Side-chain replacements in a nanobody against a DNA packaging protein

The surface that the binder covered on its target, a DNA packaging protein, was made mostly of helices, with neighbouring loops and a mix of charged, polar and hydrophobic side chains. The binder was a nanobody of 113 residues. Every structure and binding outcome described here was predicted by a model, not measured.

Target sequence, possibly a single domain of the protein: MKQHMRIDNDVDNDLITSYQESAINYVVNAVGGCSDDDFYKENKEFNLAVRMLTDQYYRERTASTMNKATEVAYGVQSIILQLKPAYRNWRQEKNANISDRES

Starting nanobody: QVQLQESGGGLVQPGGSLRLSCAASGTSKISLRVGWYRQAPGKERELVASIVGSDLTYYAESVEGRFTISRDNVKNTLYLQMNSLKPEDTAMYYCRDSKRTSWGQGTQVTVSS

The two are predicted to dock like this:
């Protein structure tokens, strides 16, 4: 994703932005909550999944646009499976902290 | 809506360095994905760098290796370290997260001898 193809830079920047947003939405929807949850802002496994999926979207834009059913790479699926229980645990911990701190 | 304010611009000589800052105000937090953009006179705005979370970064080819984007989630602040500055880096610089629909005032960076 960092390597620029010799194409209009403004067009590539818009595509990268769109792919990153799509990847974030995909992973967050699969894991839980919303993208603004602090769980995602300091989570290296989440960042890896987003990077891998963004790279996949970028690679596939030159192959075929009809392949909507292209499978998400196994590495991304594996990370999502690990993140789901981690997110639930984080959310439970956050709720307990709010109760304890509000008094 | 997050309110973001840019700072740290100035006049520097070619080869110099600047560090830009972008702070969220109030209780608002900077969104998961946030980036630095720039607009040179007579040109359209372009993405310079973006970051997802604390360490997933992307850079425009023209700044790769010279600029470093980072964020501090405790201070709720986004940074852009600009090294080896060139005259073509002269522009108004803006930070923007994905949820804003308008641009701030920006911070001017001028690189000239």

Residues are numbered sequentially along each chain, not by an antibody scheme. At the start, the binder's CDR1 loop set L32 among target I24, S35, Y40, K41 and F46, and R33 beside target T17 and Q20. CDR2 reached target I24, K41, N47 and V50, while CDR3 met the target's acidic E21 and D36. Each variant was built on the running best, initially this design, and compared with it.

The first variant, R33Q in CDR1, ranked about level with the start. The arginine had hydrogen-bonded to target T17 and Q20 and leaned against I24. Glutamine bonded to Q20 and the backbone of T17 and still touched I24, which suggests that a neutral polar side chain could do this job without the positive charge. The replacement was not kept.

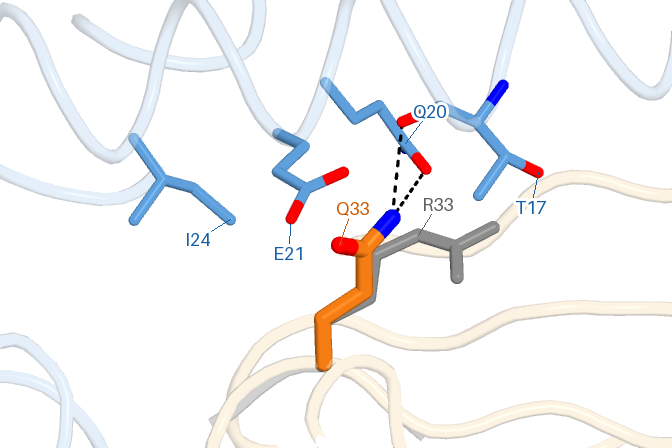
R33Q beside target T17, Q20, E21 and I24, with the old side chain in gray, the new one in orange and target residues in blue. The close-ups each come from a single predicted structure, whose polar contacts are dashed; the discussion ignores those that don't recur across predictions.

Combining V52E, D55W and L56I in CDR2 gave a variant that ranked far lower. Binder V52 had rested against target I24, D55 had hydrogen-bonded to target N47, and L56 had lain along target N47, V50 and R51. The model could not place the variant reliably, so its new contacts were unknown. A charge beside hydrophobic I24 may have been costly, but any of the replacements could have contributed.

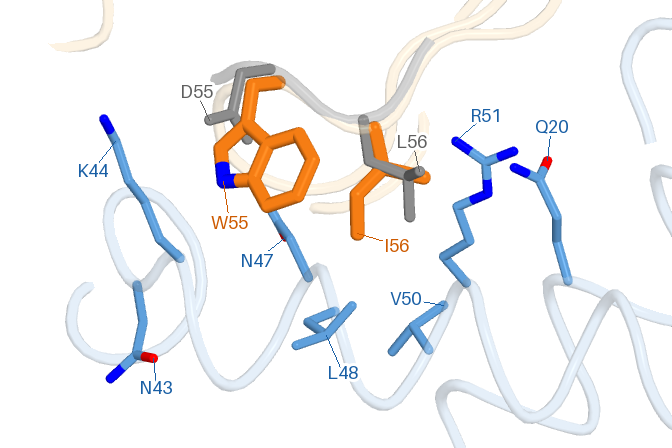
D55W and L56I, overlaid on the earlier design's pose, near target K44, N47, V50 and R51.

V52H on its own ranked lower than the running best. The valine's contact with target I24 gave way to an uncertain binding arrangement. Histidine is wider and more polar than valine, and it probably suited this hydrophobic spot less well.

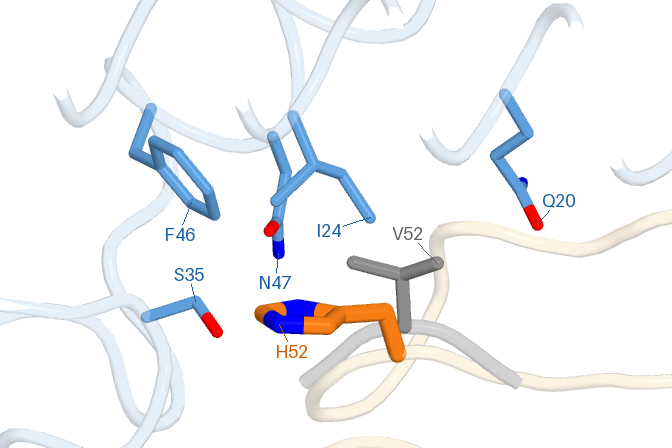
V52H with target Q20, I24, F46 and N47.

Next came G53T in CDR2, which ranked lower. The glycine had only grazed target K41, and with threonine there was no dependable model of the complex. Glycine takes little room and allows backbone angles that other residues resist, and the loop may have needed either property.

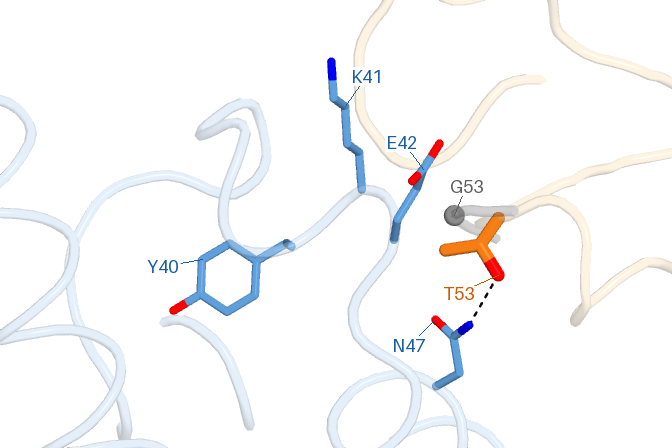
G53T near target Y40, K41, E42 and N47.

A variant carrying S31T, L32S and S54P ranked far lower. Binder S31 had been marginal, brushing target D36, but L32 had filled the hollow around target Y40 and F46, and the backbone of S54 had hydrogen-bonded to that of target K41. No clear binding mode emerged. Serine offers little of leucine's hydrophobic bulk and proline lacks a backbone NH, so either could have done harm, though neither was tested alone.

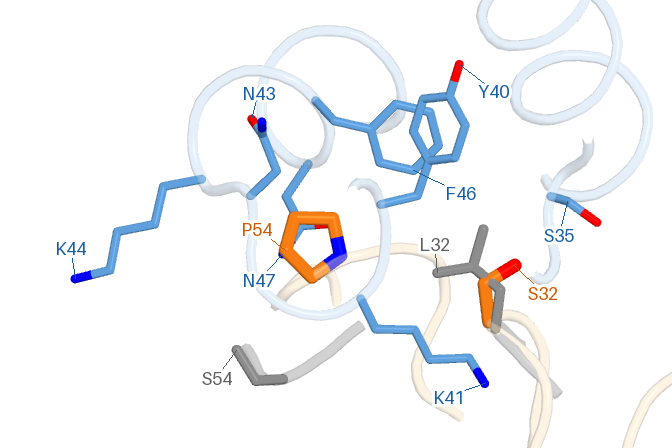
L32S and S54P, superimposed on the earlier design's pose, with target S35, Y40, K41 and F46.

With V52I, the design ranked higher. Isoleucine preserved the valine's contact with target I24 and also reached target Q20. It has the same branched, nonpolar character with one more carbon, so it probably filled spare room without bringing in the polarity of histidine or glutamate. This variant became the running best.

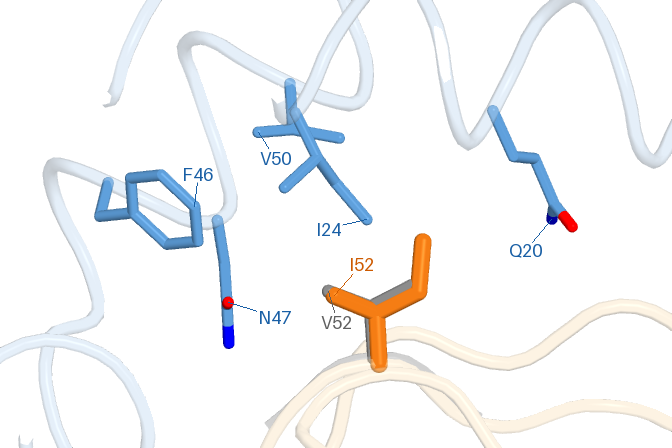
V52I among target Q20, I24, F46 and V50.

I30L, L32V and S50G together ranked lower. The binder had used the backbone of I30 to hydrogen-bond to target K41, L32 to fill the hollow by target F46, and S50 to hydrogen-bond to target Q20. The variant's position on the target was unresolved. A shorter side chain at 32 and the missing hydroxyl at 50 were both plausible costs that could not be told apart.

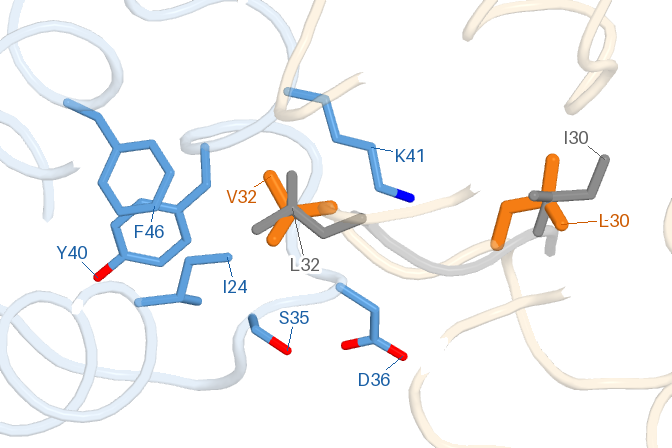
L32V and I30L near target I24, S35, Y40, K41 and F46.

The single replacement S54N ranked higher. The backbone hydrogen bond to target K41 survived, and the asparagine also lay against target E42 and hydrogen-bonded to it. An amide reaches farther than serine's hydroxyl and can donate to an acidic neighbour, which likely explains the gain. N54 joined I52 in the running best.

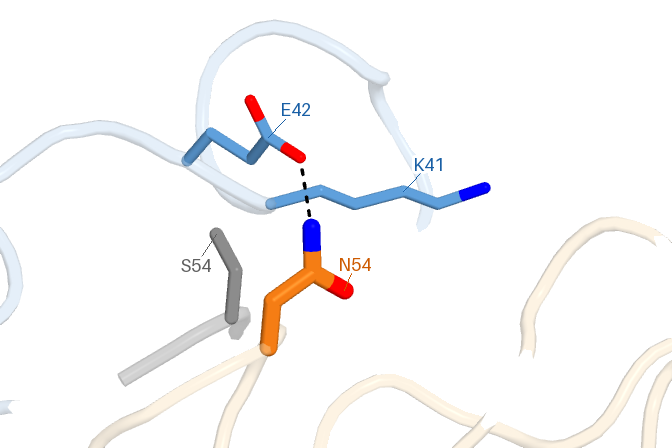
S54N next to target K41 and E42.

G53L ranked far lower. In place of glycine's glancing contact with target K41, the prediction offered no trustworthy interface. Leucine is larger than threonine and fared worse, although on a different running best. Both results fit a tight turn with little space for a side chain.

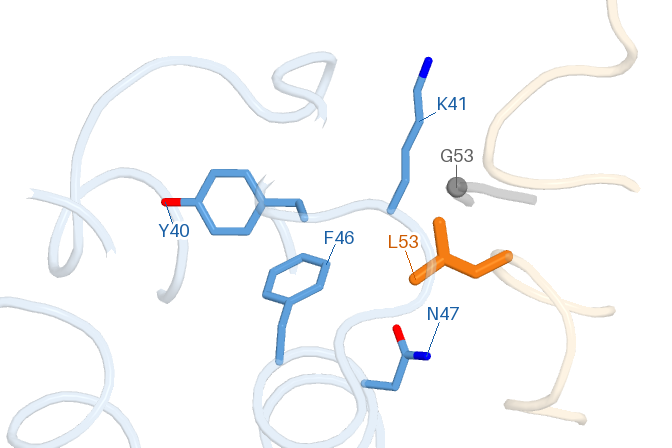
G53L with target Y40, K41, F46 and N47.

When R33P, N54T and Y58F were made together, the variant ranked far lower. In the running best, binder R33 bonded to target T17 and Q20 and formed a salt bridge with E21, while N54 bonded to target E42. Binder Y58 touched target M5, I7 and I16 and hydrogen-bonded to N13. The replacements removed or shortened polar groups at each site, a possible reason why the model found no settled complex.

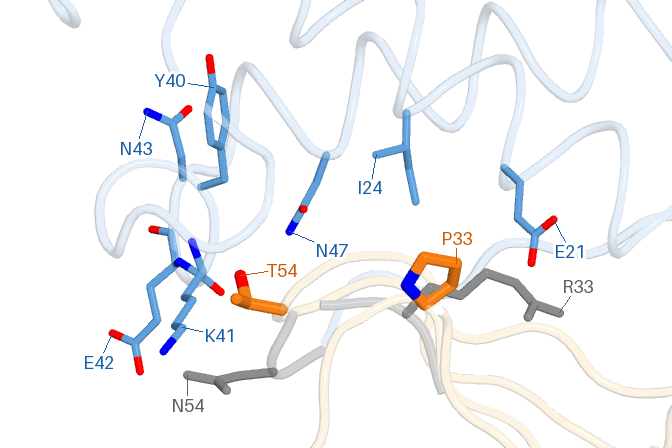
N54T and R33P, laid over the earlier design's pose, near target E21, I24, K41 and E42.

The combination of R33W, I52R and L56F also ranked far lower. Binder R33 and I52 had both lain against target Q20 and I24, and L56 against target N47, V50 and R51. The new contacts could not be determined. Every incoming side chain was bulkier than the one it replaced, and arginine brought a charge to the site beside I24, so crowding and poor chemical fit were both possible.

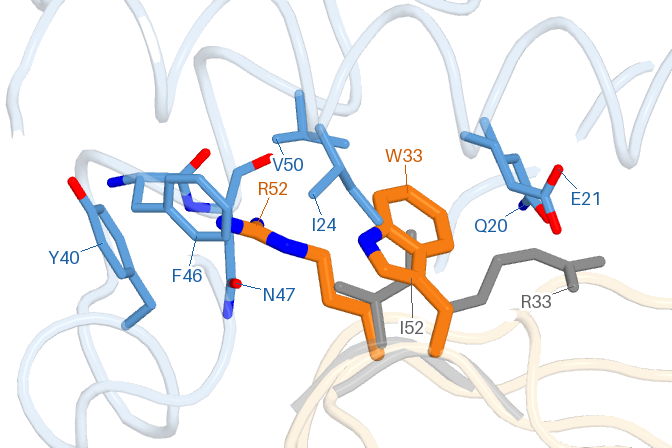
R33W and I52R, placed on the earlier design's pose, with target Q20, E21, I24 and F46.

Y58N alone ranked far lower. The tyrosine had spanned the target's hydrophobic M5, I7 and I16 while bonding to N13, and without it the binder could not be docked with confidence. Asparagine can form hydrogen bonds but has neither the reach nor the broad face of the ring, which may be what this site required.

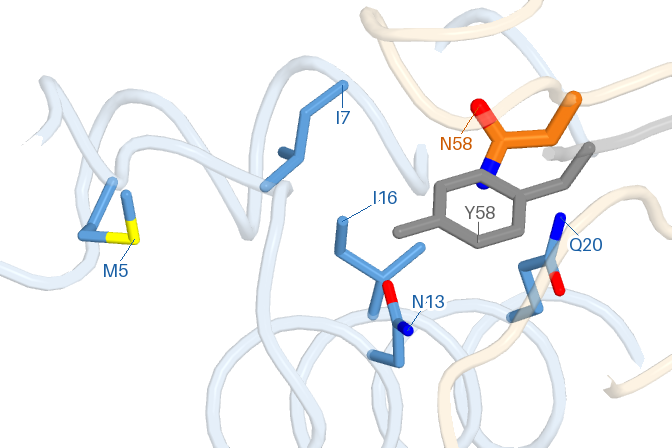
Y58N near target M5, I7, N13 and I16.

A variant with R33H, D55E and S98M ranked higher. Histidine gave up the arginine's hydrogen bond to target T17 and its salt bridge, but nestled against T17, Q20, E21 and I24 and hydrogen-bonded to Q20 and E21. Binder E55 traded the aspartate's contacts with target K2, Q3 and N47 for a salt bridge with K44. In CDR3, M98 lay across target T17 and E21, where serine had hardly reached E21.

The binder also settled into a different position. Its framework Y37 now touched and hydrogen-bonded to target D14, and its R96 formed a salt bridge with the same residue, while binder L47 left target I16. The gain could not be assigned to any one replacement, and all three were carried into the running best.

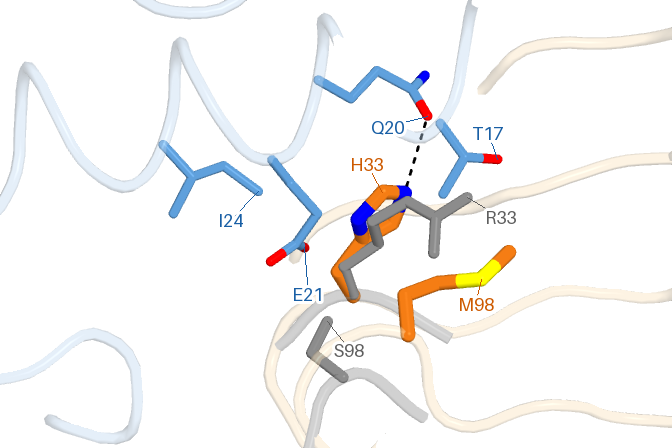
R33H and S98M beside target T17, Q20, E21 and I24.

T101N in CDR3 left the ranking essentially unchanged. Neither threonine nor asparagine made lasting contact with the target. Nearby, binder K99 moved from target E21 and N25 to a salt bridge with D36, perhaps swapping one acidic partner for another of similar value. The running best retained T101.

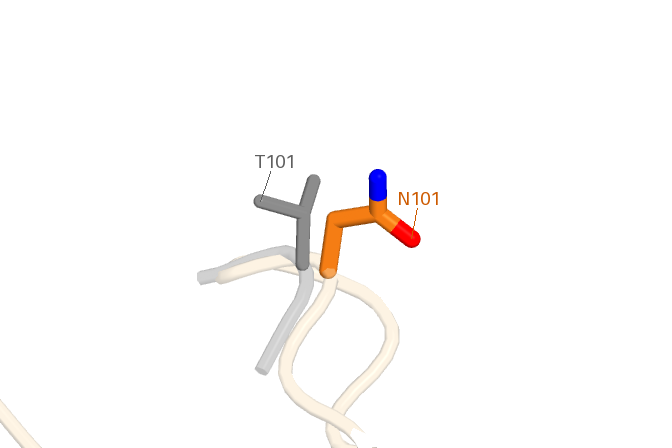
T101N, with no target residue close enough to be drawn.

H33V ranked far lower. The histidine had hydrogen-bonded to target Q20 and E21 while resting against T17 and I24, and the valine variant had no reliable placement. Valine is short and has no polar group. Arginine, glutamine and histidine had all bonded to Q20, so losing that ability was a likely part of the cost.

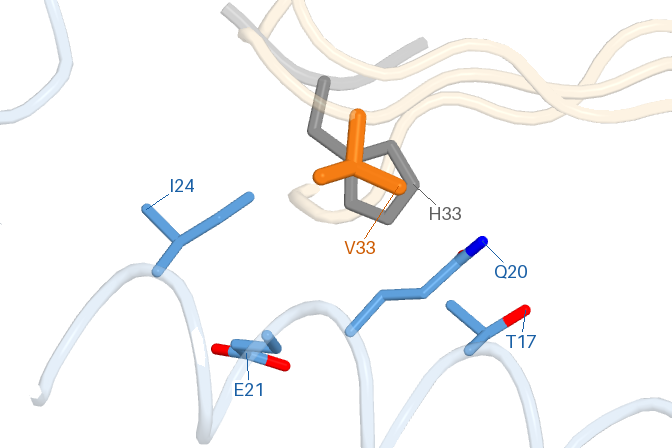
H33V with target T17, Q20, E21 and I24.

Making I52V, L56P and M98R at once gave a design that ranked far lower. Binder I52 had covered target Q20 and I24, L56 target N47 and V50, and M98 target T17 and E21. The model left the new interface undefined. Valine undid an earlier gain and proline may have distorted CDR2, but the share of each replacement, including the arginine, was unknown.

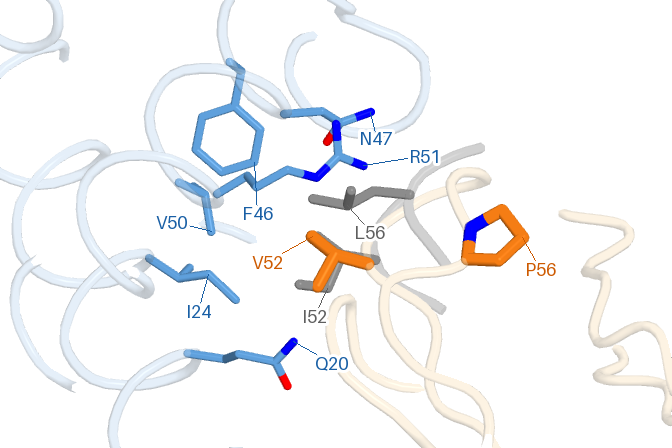
I52V and L56P near target Q20, I24, N47 and V50.

S31D in CDR1 ranked far lower. Serine had only skimmed target D36, whereas aspartate put a negative charge next to that acidic side chain. Binder Y37 also lost its hold on target D14, and binder K99 no longer lay against target E21. Repulsion probably unsettled the wider interface, an example of how a position with little contact can still restrict the choice of charge.

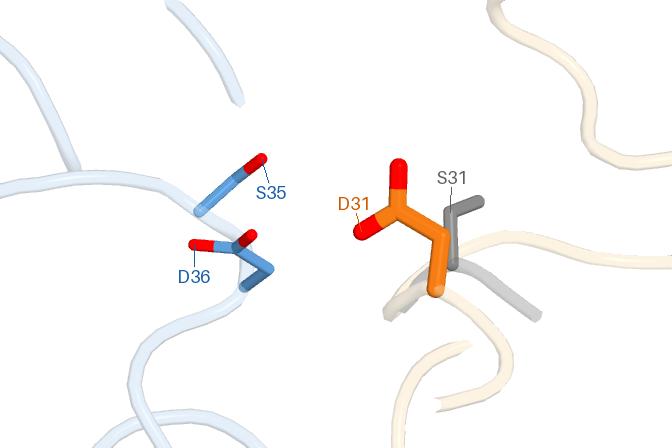
S31D beside target S35 and D36.

H33Y, N54G and R100T as a set ranked far lower. Tyrosine still bonded to target Q20 and touched T17 and I24, but lost the histidine's contacts with E21. Glycine kept the backbone bond to target K41 but not the contacts with E42, and threonine gave up the salt bridge from R100 to target D36. The binder moved, and its Y37 parted from target D14 and T17. New contacts from binder I30 to target K41 and binder L47 to target N13 apparently did not make up for these losses, many of them at acidic residues.

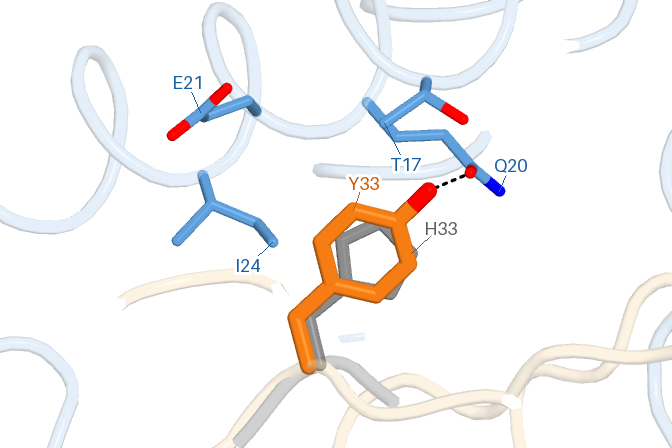
H33Y with target T17, Q20, E21 and I24.

The variant with Y58N, R96Y and K99Q ranked far lower. By this stage binder Y58 made only faint contact with target Q20, but R96 formed a salt bridge with target D14, and K99 formed one with target E21 and bonded to N25. No convincing complex was predicted. Removing positive charges that faced an acidic surface was a plausible cause, although Y58N had been damaging alone on an earlier design.

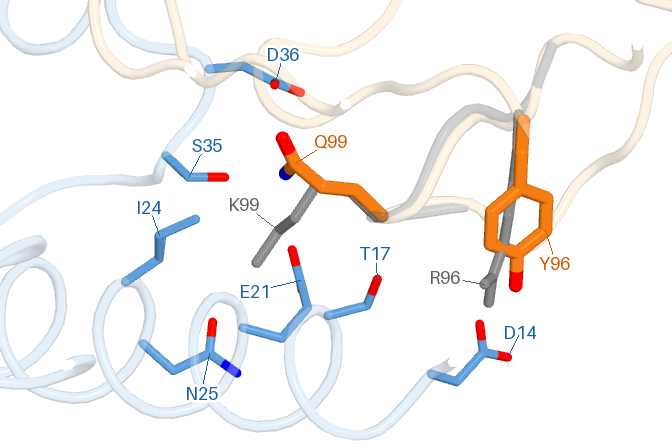
K99Q and R96Y, overlaid on the earlier design's pose, near target D14, E21, N25 and D36.

The best design overall carried R33H, V52I, S54N, D55E and S98M. It ranked far higher than the start, and its interface was predicted with confidence.

Final nanobody: QVQLQESGGGLVQPGGSLRLSCAASGTSKISLHVGWYRQAPGKERELVASIIGNELTYYAESVEGRFTISRDNVKNTLYLQMNSLKPEDTAMYYCRDMKRTSWGQGTQVTVSS

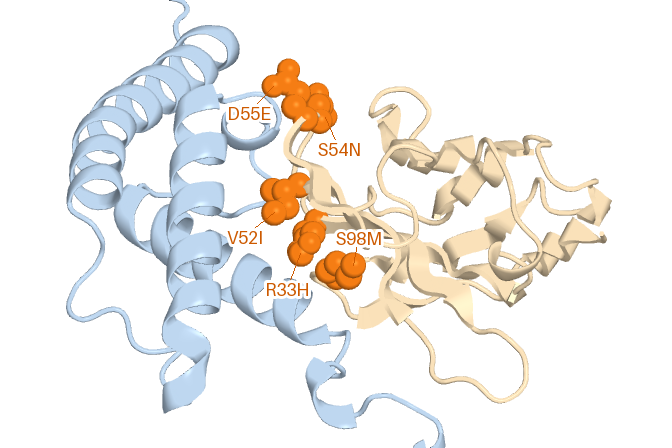
The whole final complex, with the target in pale blue, the binder in pale orange and the side chains that differ from the start as orange spheres.

The predictions favored a binder with hydrophobic side chains at the centre of this surface and polar partners around them. Isoleucine at binder position 52 suited target Q20 and I24, and asparagine at 54 reached target E42 while keeping the backbone bond to K41. Each improved the ranking alone. Position 33 appeared to need a polar side chain able to bond to target Q20, with the best design's histidine also engaging E21. Binder L32 filled the hollow by target Y40 and F46, and L56 covered target N47 and V50, though both were only ever replaced in combinations.

Around that centre, the favored design matched charges: binder R96 with target D14, K99 with E21, R100 with D36 and E55 with K44. Binder Y37 added bonds to target D14 and T17, and M98 covered target T17 and E21. The separate worth of these contacts was not established. The predictions argued for keeping glycine at binder position 53 and tyrosine at 58, and for avoiding histidine at 52, a short nonpolar residue at 33, and a negative charge at 31 beside the target's D36.